Side-chain changes in a minibinder against an ArpU family regulator

The binder covered a mixed surface of helices and loops on an ArpU family transcriptional regulator from Companilactobacillus. This surface comprised a helical face bearing acidic side chains, a hydrophobic patch of phenylalanine, leucine and isoleucine, and a loop near the C-terminus. All structures and effects described here were computed, and none came from a binding measurement.

Target sequence: MGLLPRVDEKATQDNVKEYLKKDFPRLVVQAGYSMLEVQSPSFGGIGSKGNNVRNGIEDKIIDHFDARPIVNDTVRAINHCPEKYSLILRGLYIEDLKDWEIESKVSYGHTQYTTNKKIALLYFADAFQSIDDLHIYEEVSWKQYT

Starting minibinder, 78 residues: SERIAFLREQAEELLALVETEEGRRELRRSGNRRLDRAVERARAARGSGEEEEAYRRFDAATLLAFARLRRHVEREEQ

This is the structural model for those sequences.
Amino acid sequence: MGLLPRVDEKATQDNVKEYLKKDFPRLVVQAGYSMLEVQSPSFGGIGSKGNNVRNGIEDKIIDHFDARPIVNDTVRAINHCPEKYSLILRGLYIEDLKDWEIESKVSYGHTQYTTNKKIALLYFADAFQSIDDLHIYEEVSWKQYT
Amino acid sequence: SERIAFLREQAEELLALVETEEGRRELRRSGNRRLDRAVERARAARGSGEEEEAYRRFDAATLLAFARLRRHVEREEQ
Repeated sequence: MGLLPRVDEKATQDNVKEYLKKDFPRLVVQAGYSMLEVQSPSFGGIGSKGNNVRNGIEDKIIDHFDARPIVNDTVRAINHCPEKYSLILRGLYIEDLKDWEIESKVSYGHTQYTTNKKIALLYFADAFQSIDDLHIYEEVSWKQYT
Repeated sequence: SERIAFLREQAEELLALVETEEGRRELRRSGNRRLDRAVERARAARGSGEEEEAYRRFDAATLLAFARLRRHVEREEQ
């Protein structure tokens, strides 16, 4: 009656991967950033902005299409995750490293890496939810209501 | 303008999608409150003189959430 559906962890993790792998790179381009700018340690701070010289009055006109805030918020959400998880997320989605490349940088084995990656994806969904909530819920009683 | 025409197309496609059984199910499973509000505003403005204002509120996050919703529905239909 008042019970909420459980989070579908697998679907949520897949949704986060989809956002970070497919959507985020398009947003970076749309925002006028280079990937070198996004990779900077200071990127995603309060004062981070792209080098788009058309920011003044045109920003007020195109506020609904300005991708700069969501790019900054994405990087900020990654950096808000605990360090061992943010390291994985930055490696995969900002530095475009493969799993084995990140595994070679950490001091734990493949099984622990796989576990930490799953946790990292869920942490990202939590950290990003005020911007774009990527959680997916289990379908418990859908057919009973149609 | 081209932007408003584009946003109108996106809003109309979104409303059509969420009126399907699959679209309603995927929207209900989603935690995305921004997409929920966009659907509500577009529905409320339908048939009124305020449709363009509702469409102007579609931002990049809303359009991306819609794109993900559409991809999820397409996967479930396969």

Initially, binder helix 5 placed Leu63 against target Phe65 and Leu64 against target Asp23 and Leu27, while its Arg68, Arg71 and Arg75 formed salt bridges in and around the acidic face. Helix 2 and the following loop met the target's C-terminal loop. Each mutant was made from, and compared with, the best design so far, called the template.

Glu2Asp, in helix 1, ranked better than the starting design and became the template. Glu2 had no lasting target contact, whereas the shorter aspartate grazed target His64. Binder Arg28 also lost its salt bridge to target Glu139. These small shifts did not explain the gain.

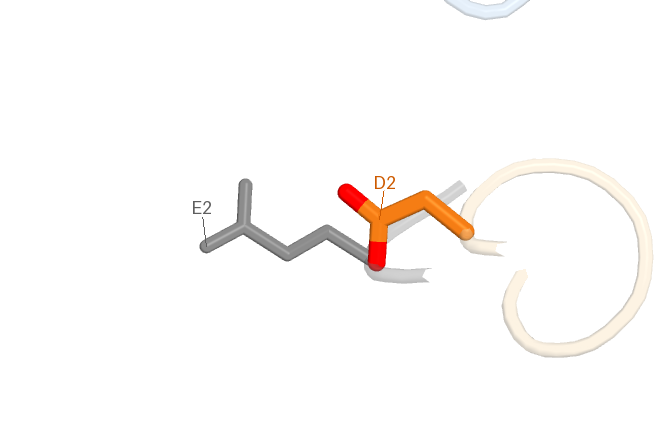
Glu2Asp, with the old side chain in gray and the new one in orange; target residues, blue in the close-ups, were too distant to be drawn here. Each close-up shows one of several predicted models, with close polar atoms joined by dashes; the text counts only contacts that most of the models share.

Ala60Asp, in helix 5, raised predicted affinity and was kept. Alanine had rested against target Phe65, and aspartate reached Asp66 as well. Binder Leu64 gained contact with target Ile70, and binder Arg68 exchanged its salt bridge to target Asp132 for one to Glu18 and a hydrogen bond to Asn15. Since neighboring aspartates would not attract, the benefit may have come from how the helix was seated.

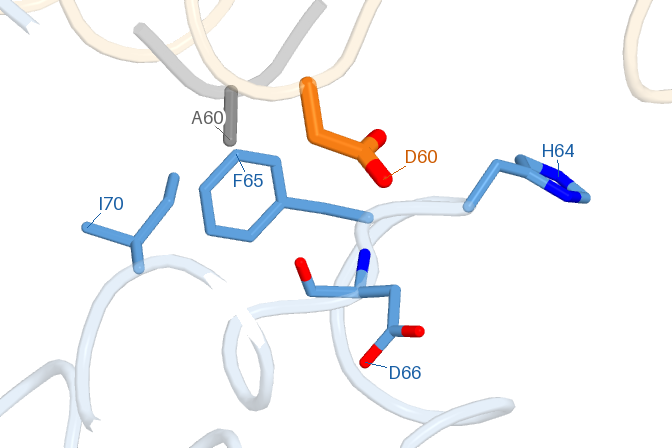
Ala60Asp with target His64, Phe65, Asp66 and Ile70.

Ala61Val, the next position along helix 5, gave a far poorer predicted binder. Alanine had lightly touched target Ile70 and Ile131, and the mutant could not be placed reliably on the target. The branched side chain may have been hard to accommodate in this particular template.

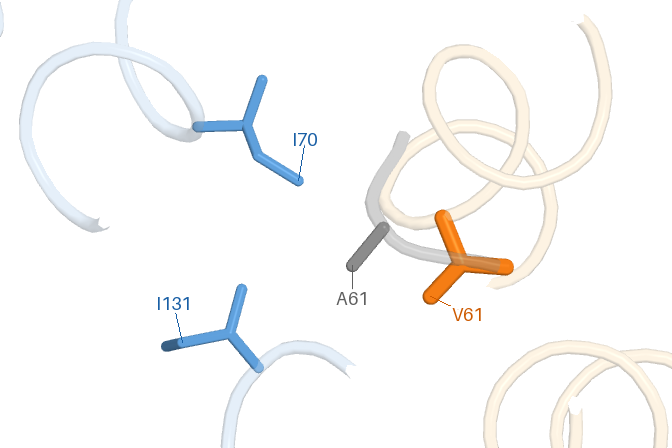
Ala61Val beside target Ile70 and Ile131.

The loop change Glu50Asp ranked far worse. Neither side chain made a persistent target contact. Binder Arg68 regained its salt bridge to target Asp132, but the contacts offered no clear reason for so large a loss.

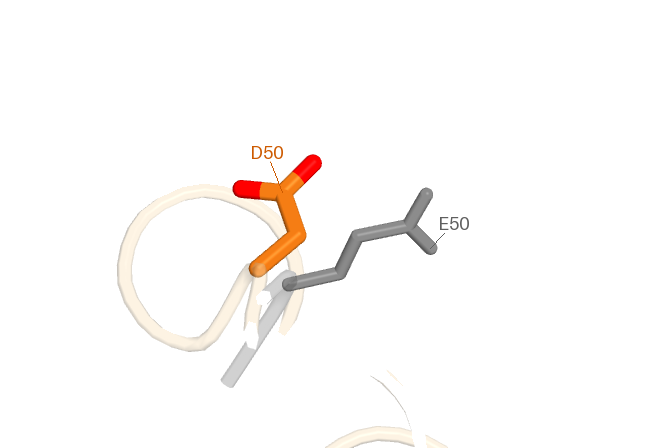
Glu50Asp, with the old binder laid onto the new pose and no target residue near enough to draw.

With Ser30His, at the end of helix 2, predicted affinity was much lower. Serine had brushed target Asp133, His135 and Tyr137, and the mutant yielded no dependable complex. The imidazole ring possibly fitted poorly so near the target loop.

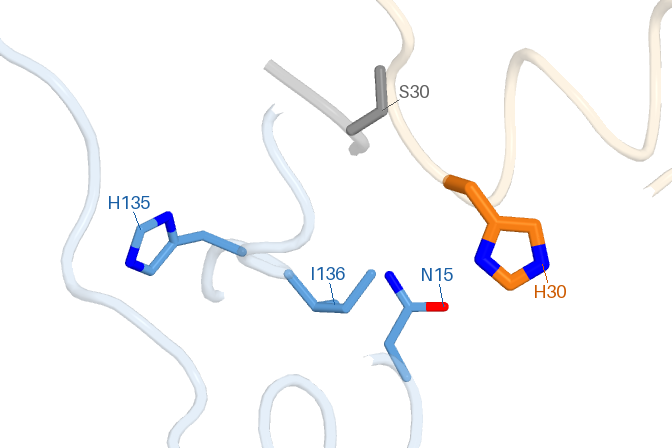
Ser30His with target Asn15, His135 and Ile136.

Leu64His, in helix 5, ranked far worse. Leucine had lain against target Leu27 and Ile70, whereas the mutant's position on the target was uncertain. A polar ring was probably a poor substitute for an aliphatic side chain in this hydrophobic patch.

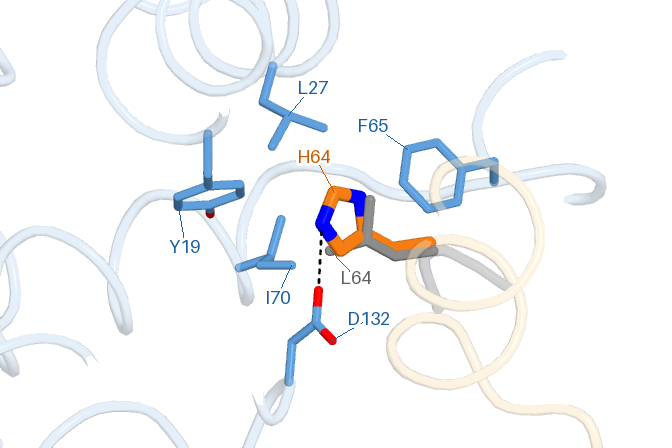
Leu64His among target Tyr19, Leu27, Phe65, Ile70 and Asp132.

Arg34Lys/Ala42Val/Ala65Ser was a better predicted binder, and all three changes entered the template. In helix 3, Arg34 had hydrogen-bonded to the backbone of target Ser130 and Ile131, which lysine only skimmed, and position 42 stayed out of contact. In helix 5, the hydroxyl of Ser65 turned a marginal contact with target Asp132 into a hydrogen bond. That bond was a plausible contributor, but no change was tested alone.

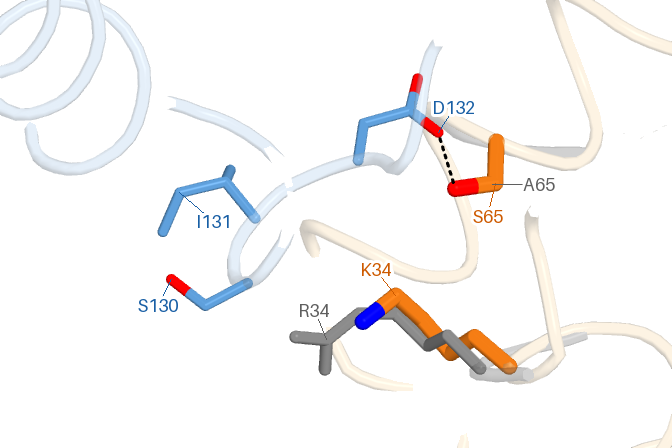
Arg34Lys and Ala65Ser with target Ser130, Ile131 and Asp132.

Leu14Ala, in helix 1, ranked better and was carried forward. Neither residue engaged the target steadily, so the contacts left the gain unexplained. An effect on the binder's own helix packing was possible.

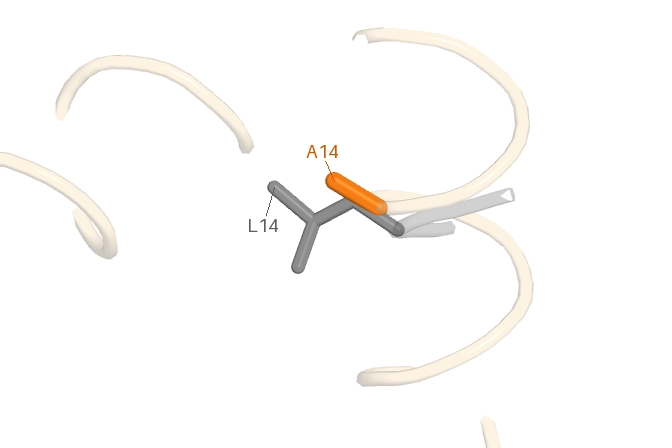
Leu14Ala, with no target residue close enough to show.

For Phe6Ile/Leu63Phe/Arg75Ala, predicted affinity was far lower. In the template, Phe6 of helix 1 lay against target His64, Leu63 met target Phe65, and Arg75 paired with target Glu18 while sitting near the like-charged Lys22. No reliable complex emerged once the hydrophobic contacts were reshaped and the charge removed, and the loss could not be assigned to any one change.

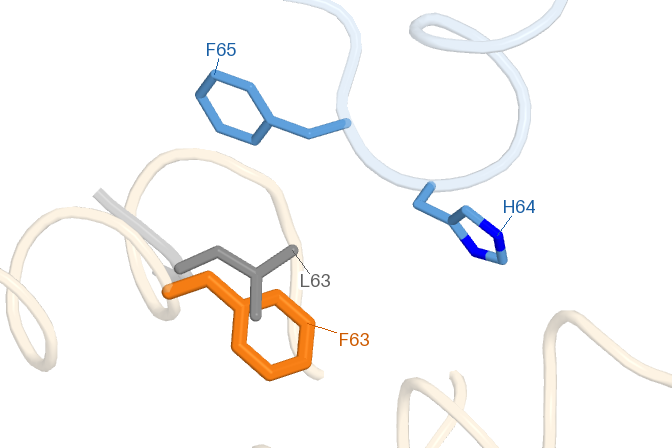
Leu63Phe with target His64 and Phe65, the mutant laid onto the earlier design's pose.

Asp60Ala/Ser65Ala/His72Gln, all in helix 5, ranked far worse. Asp60 had contacted target Phe65 and Asp66, while Ser65 and His72 had hydrogen-bonded to target Asp132 and Glu18, respectively. The mutant had no well-defined binding mode, perhaps because polar groups along the helix were removed or altered together.

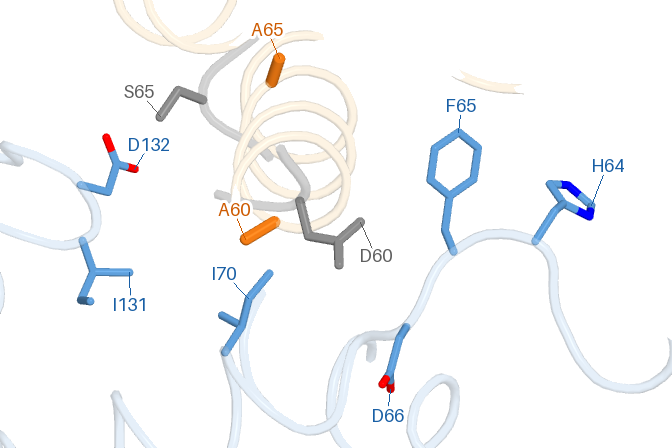
Asp60Ala and Ser65Ala with target His64, Phe65, Asp66, Ile70, Ile131 and Asp132.

Leu63Ile left predicted affinity about the same, and the template kept leucine. Both isomers rested on target Phe65, suggesting that this helix 5 contact was insensitive to where the aliphatic side chain branched.

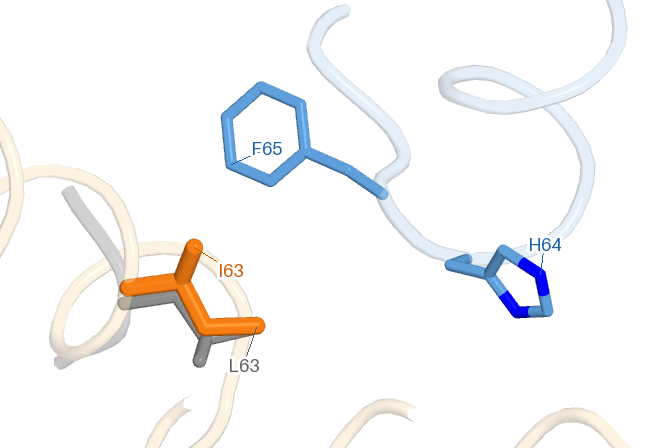
Leu63Ile beside target His64 and Phe65.

Asp60Ala alone gave a much poorer predicted binder. Alanine retained contact with target Phe65 but not Asp66. Binder Leu64 parted from target Ile70, and binder Ser65 and Arg68 lost their hydrogen bonds to target Asp132 and Asn15. New contacts from binder Arg3 to target His64, and from binder Arg29 to target Asp8 and Tyr137, did not compensate. This reversal supported the inference that Asp60 helped seat helix 5.

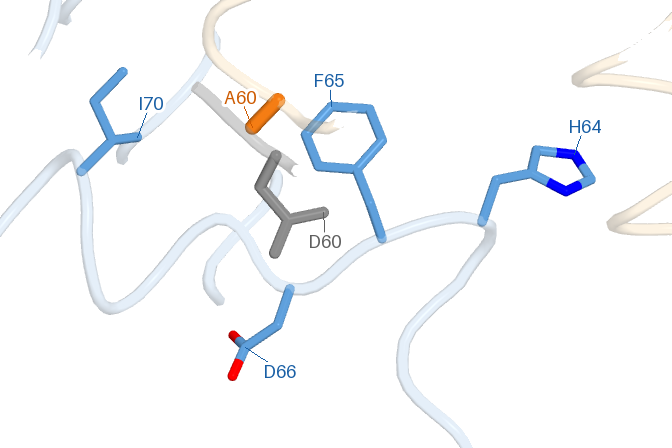
Asp60Ala with target His64, Phe65, Asp66 and Ile70.

Gly31Phe/Asp60Val/Ala61Trp ranked far worse. The loop residue Gly31 had grazed target Asp133 and Tyr137, Asp60 had met target Phe65 and Asp66, and Ala61 had sat against target Ile131. The mutant could not be positioned with confidence. Losing Asp60 may have been enough, although the large aromatic rings could also have crowded the interface.

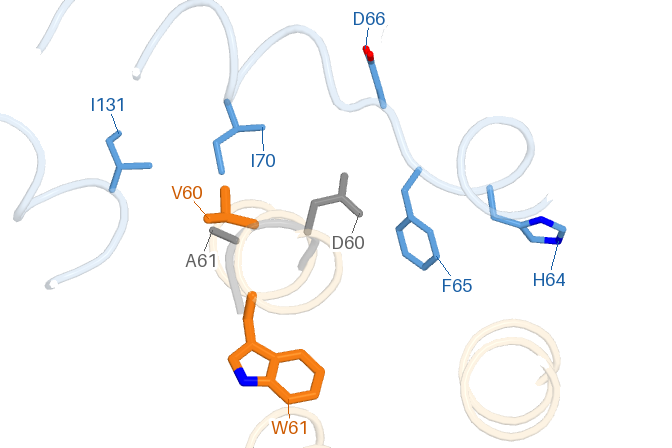
Asp60Val and Ala61Trp with target His64, Phe65, Asp66, Ile70 and Ile131.

Arg29His, in helix 2, ranked about level with the template and was not adopted. Histidine preserved both the contact with target Glu139 and the main-chain hydrogen bond to target Tyr137. A bond between backbones requires no particular side chain, which probably accounted for the tolerance.

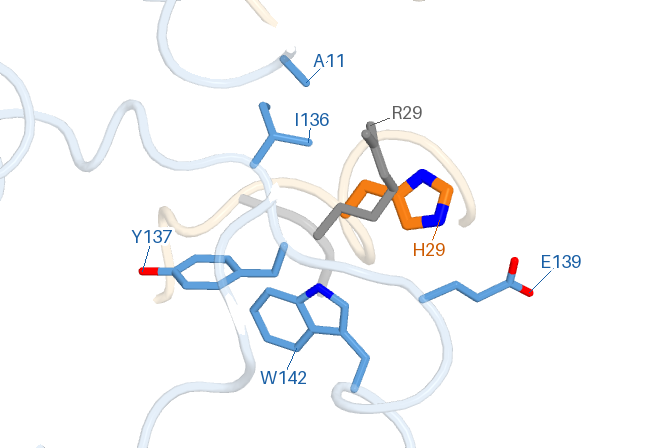
Arg29His with target Ala11, Ile136, Tyr137, Glu139 and Trp142.

Predicted affinity was lower for Gly31Lys. Glycine had made only glancing contact with target Asp133 and Tyr137, whereas lysine lay against target Pro5 and Tyr137. The added contact may have been outweighed by the loss of glycine's backbone freedom in this binder loop.

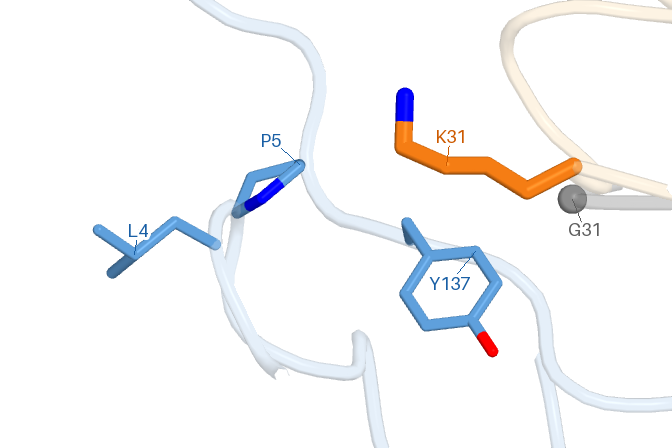
Gly31Lys near target Leu4, Pro5 and Tyr137.

Arg68Phe, in helix 5, was a far poorer predicted binder. Arginine had formed salt bridges with target Glu18 and Asp23, hydrogen-bonded to Asn15 and lain along Tyr19. A phenyl ring could supply neither the charge nor the hydrogen bonds, a likely reason that no trustworthy complex was found.

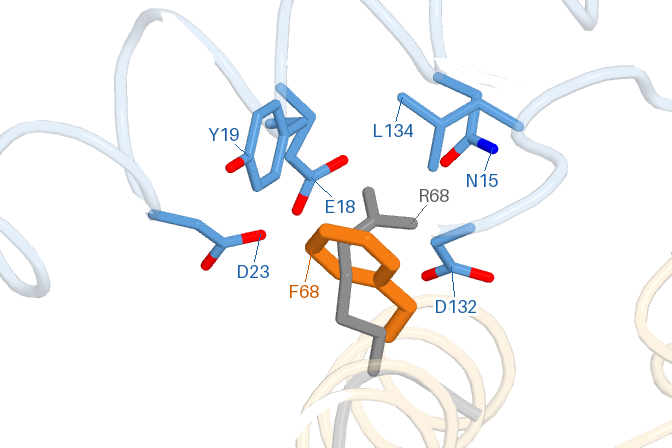
Arg68Phe among target Asn15, Glu18, Tyr19, Asp23, Asp132 and Leu134.

Glu22Ala/Asp60Ala/Ala61Gly ranked far worse. Position 22, in helix 2, had no stable target contact in either form. Ala60 touched target Phe65 and Ile70 but not Asp66, and Gly61 only brushed target Ile70 and Ile131, loosening alanine's contact with the latter. Binder Leu64 gained contact with target Tyr19, while binder Arg68 lost its packing against target Asp23. Asp60Ala had been very costly alone, so the roles of the other changes remained unclear.

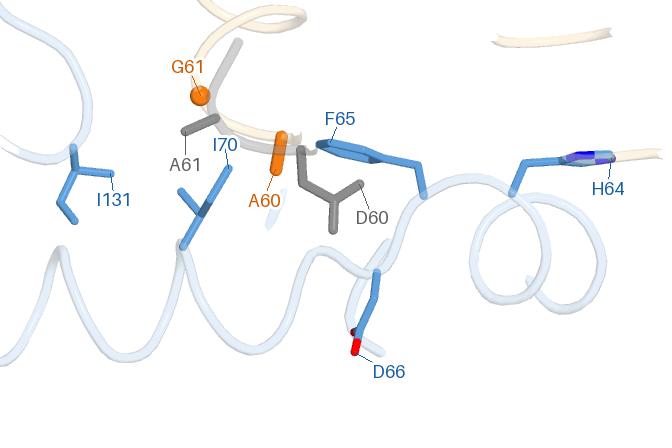
Asp60Ala and Ala61Gly with target His64, Phe65, Asp66, Ile70 and Ile131.

With Arg25Glu/Asn32Arg/Ala61Val, predicted affinity was essentially unchanged, and the template stood. In helix 2, Glu25 put a like charge near target Glu139, which arginine had grazed. In the loop, Arg32 gave up asparagine's hydrogen bond to target Asp132 for faint contacts with Asp132 and Asp133. Val61 nestled against target Ile70 and Ile131, and binder Arg3 gained a hydrogen bond to the backbone of target Asp63. Valine could therefore fit at position 61, and its earlier failure apparently depended on the surrounding sequence.

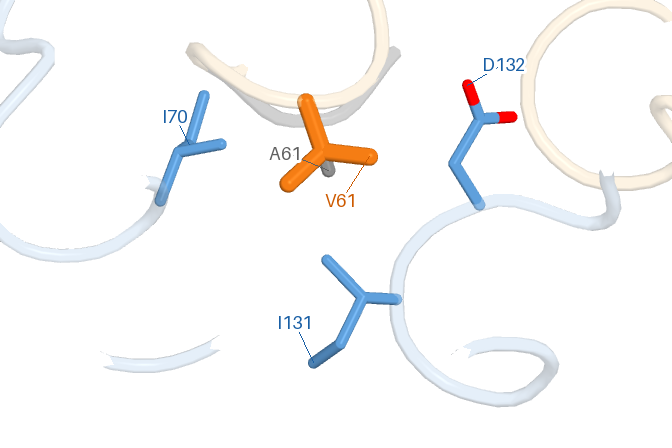
Ala61Val with target Ile70, Ile131 and Asp132.

Ser30Val, in helix 2, ranked far worse. Like serine, valine lightly touched target His135, Ile136 and Tyr137, and it also brushed Asp133. Binder His72 gained a hydrogen bond to target Asn15, while binder Arg68 lost its packing against target Asp23. These shifts hardly explained the drop, but together with Ser30His the result suggested a preference for a small polar residue.

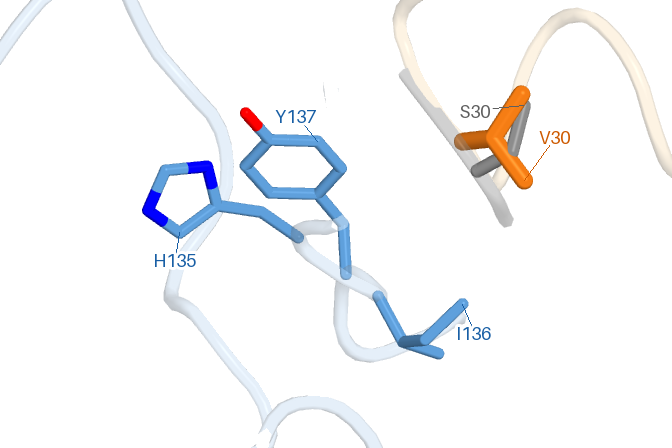
Ser30Val beside target His135, Ile136 and Tyr137.

The best design overall carried Glu2Asp/Leu14Ala/Arg34Lys/Ala42Val/Ala60Asp/Ala65Ser. It ranked far better than the starting design, and its interface was predicted with confidence.

Final sequence: SDRIAFLREQAEEALALVETEEGRRELRRSGNRKLDRAVERVRAARGSGEEEEAYRRFDDATLLSFARLRRHVEREEQ

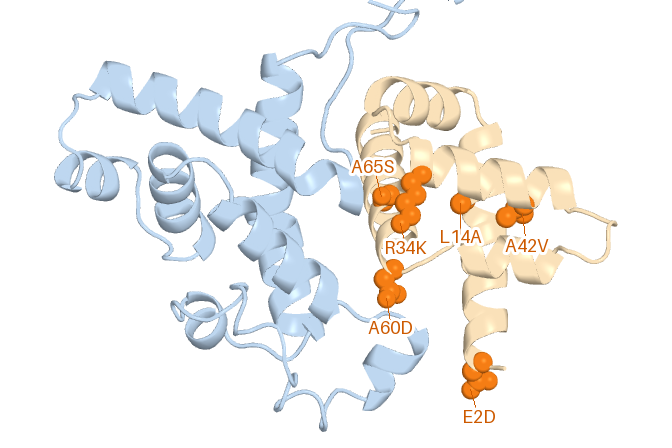
The final complex, with the target in pale blue, the binder in pale orange and the side chains that differ from the start as orange spheres.

Overall, the predictions favored an interface carried by binder helix 5. At the hydrophobic patch, they favored leucine at position 64 against target Leu27 and Ile70, leucine or isoleucine at 63 against target Phe65, and alanine at 61 against target Ile131, with valine tolerated in only one setting. Aspartate at 60, beside target Phe65 and Asp66, had the clearest support, since adding it helped and removing it hurt greatly. At the acidic face, they favored arginine at 68 for target Glu18 and Asp23, accompanied by binder Arg71, His72 and Arg75, which were not tested individually. Along the target's C-terminal loop, the preferred design offered hydrogen bonds from Ser65 and Asn32 to target Asp132, and from the backbone of position 29 to target Tyr137. The predictions argued against replacing binder Asp60, putting a polar ring at 64, trading the charge at 68 for an aromatic ring, or enlarging Ser30 or Gly31.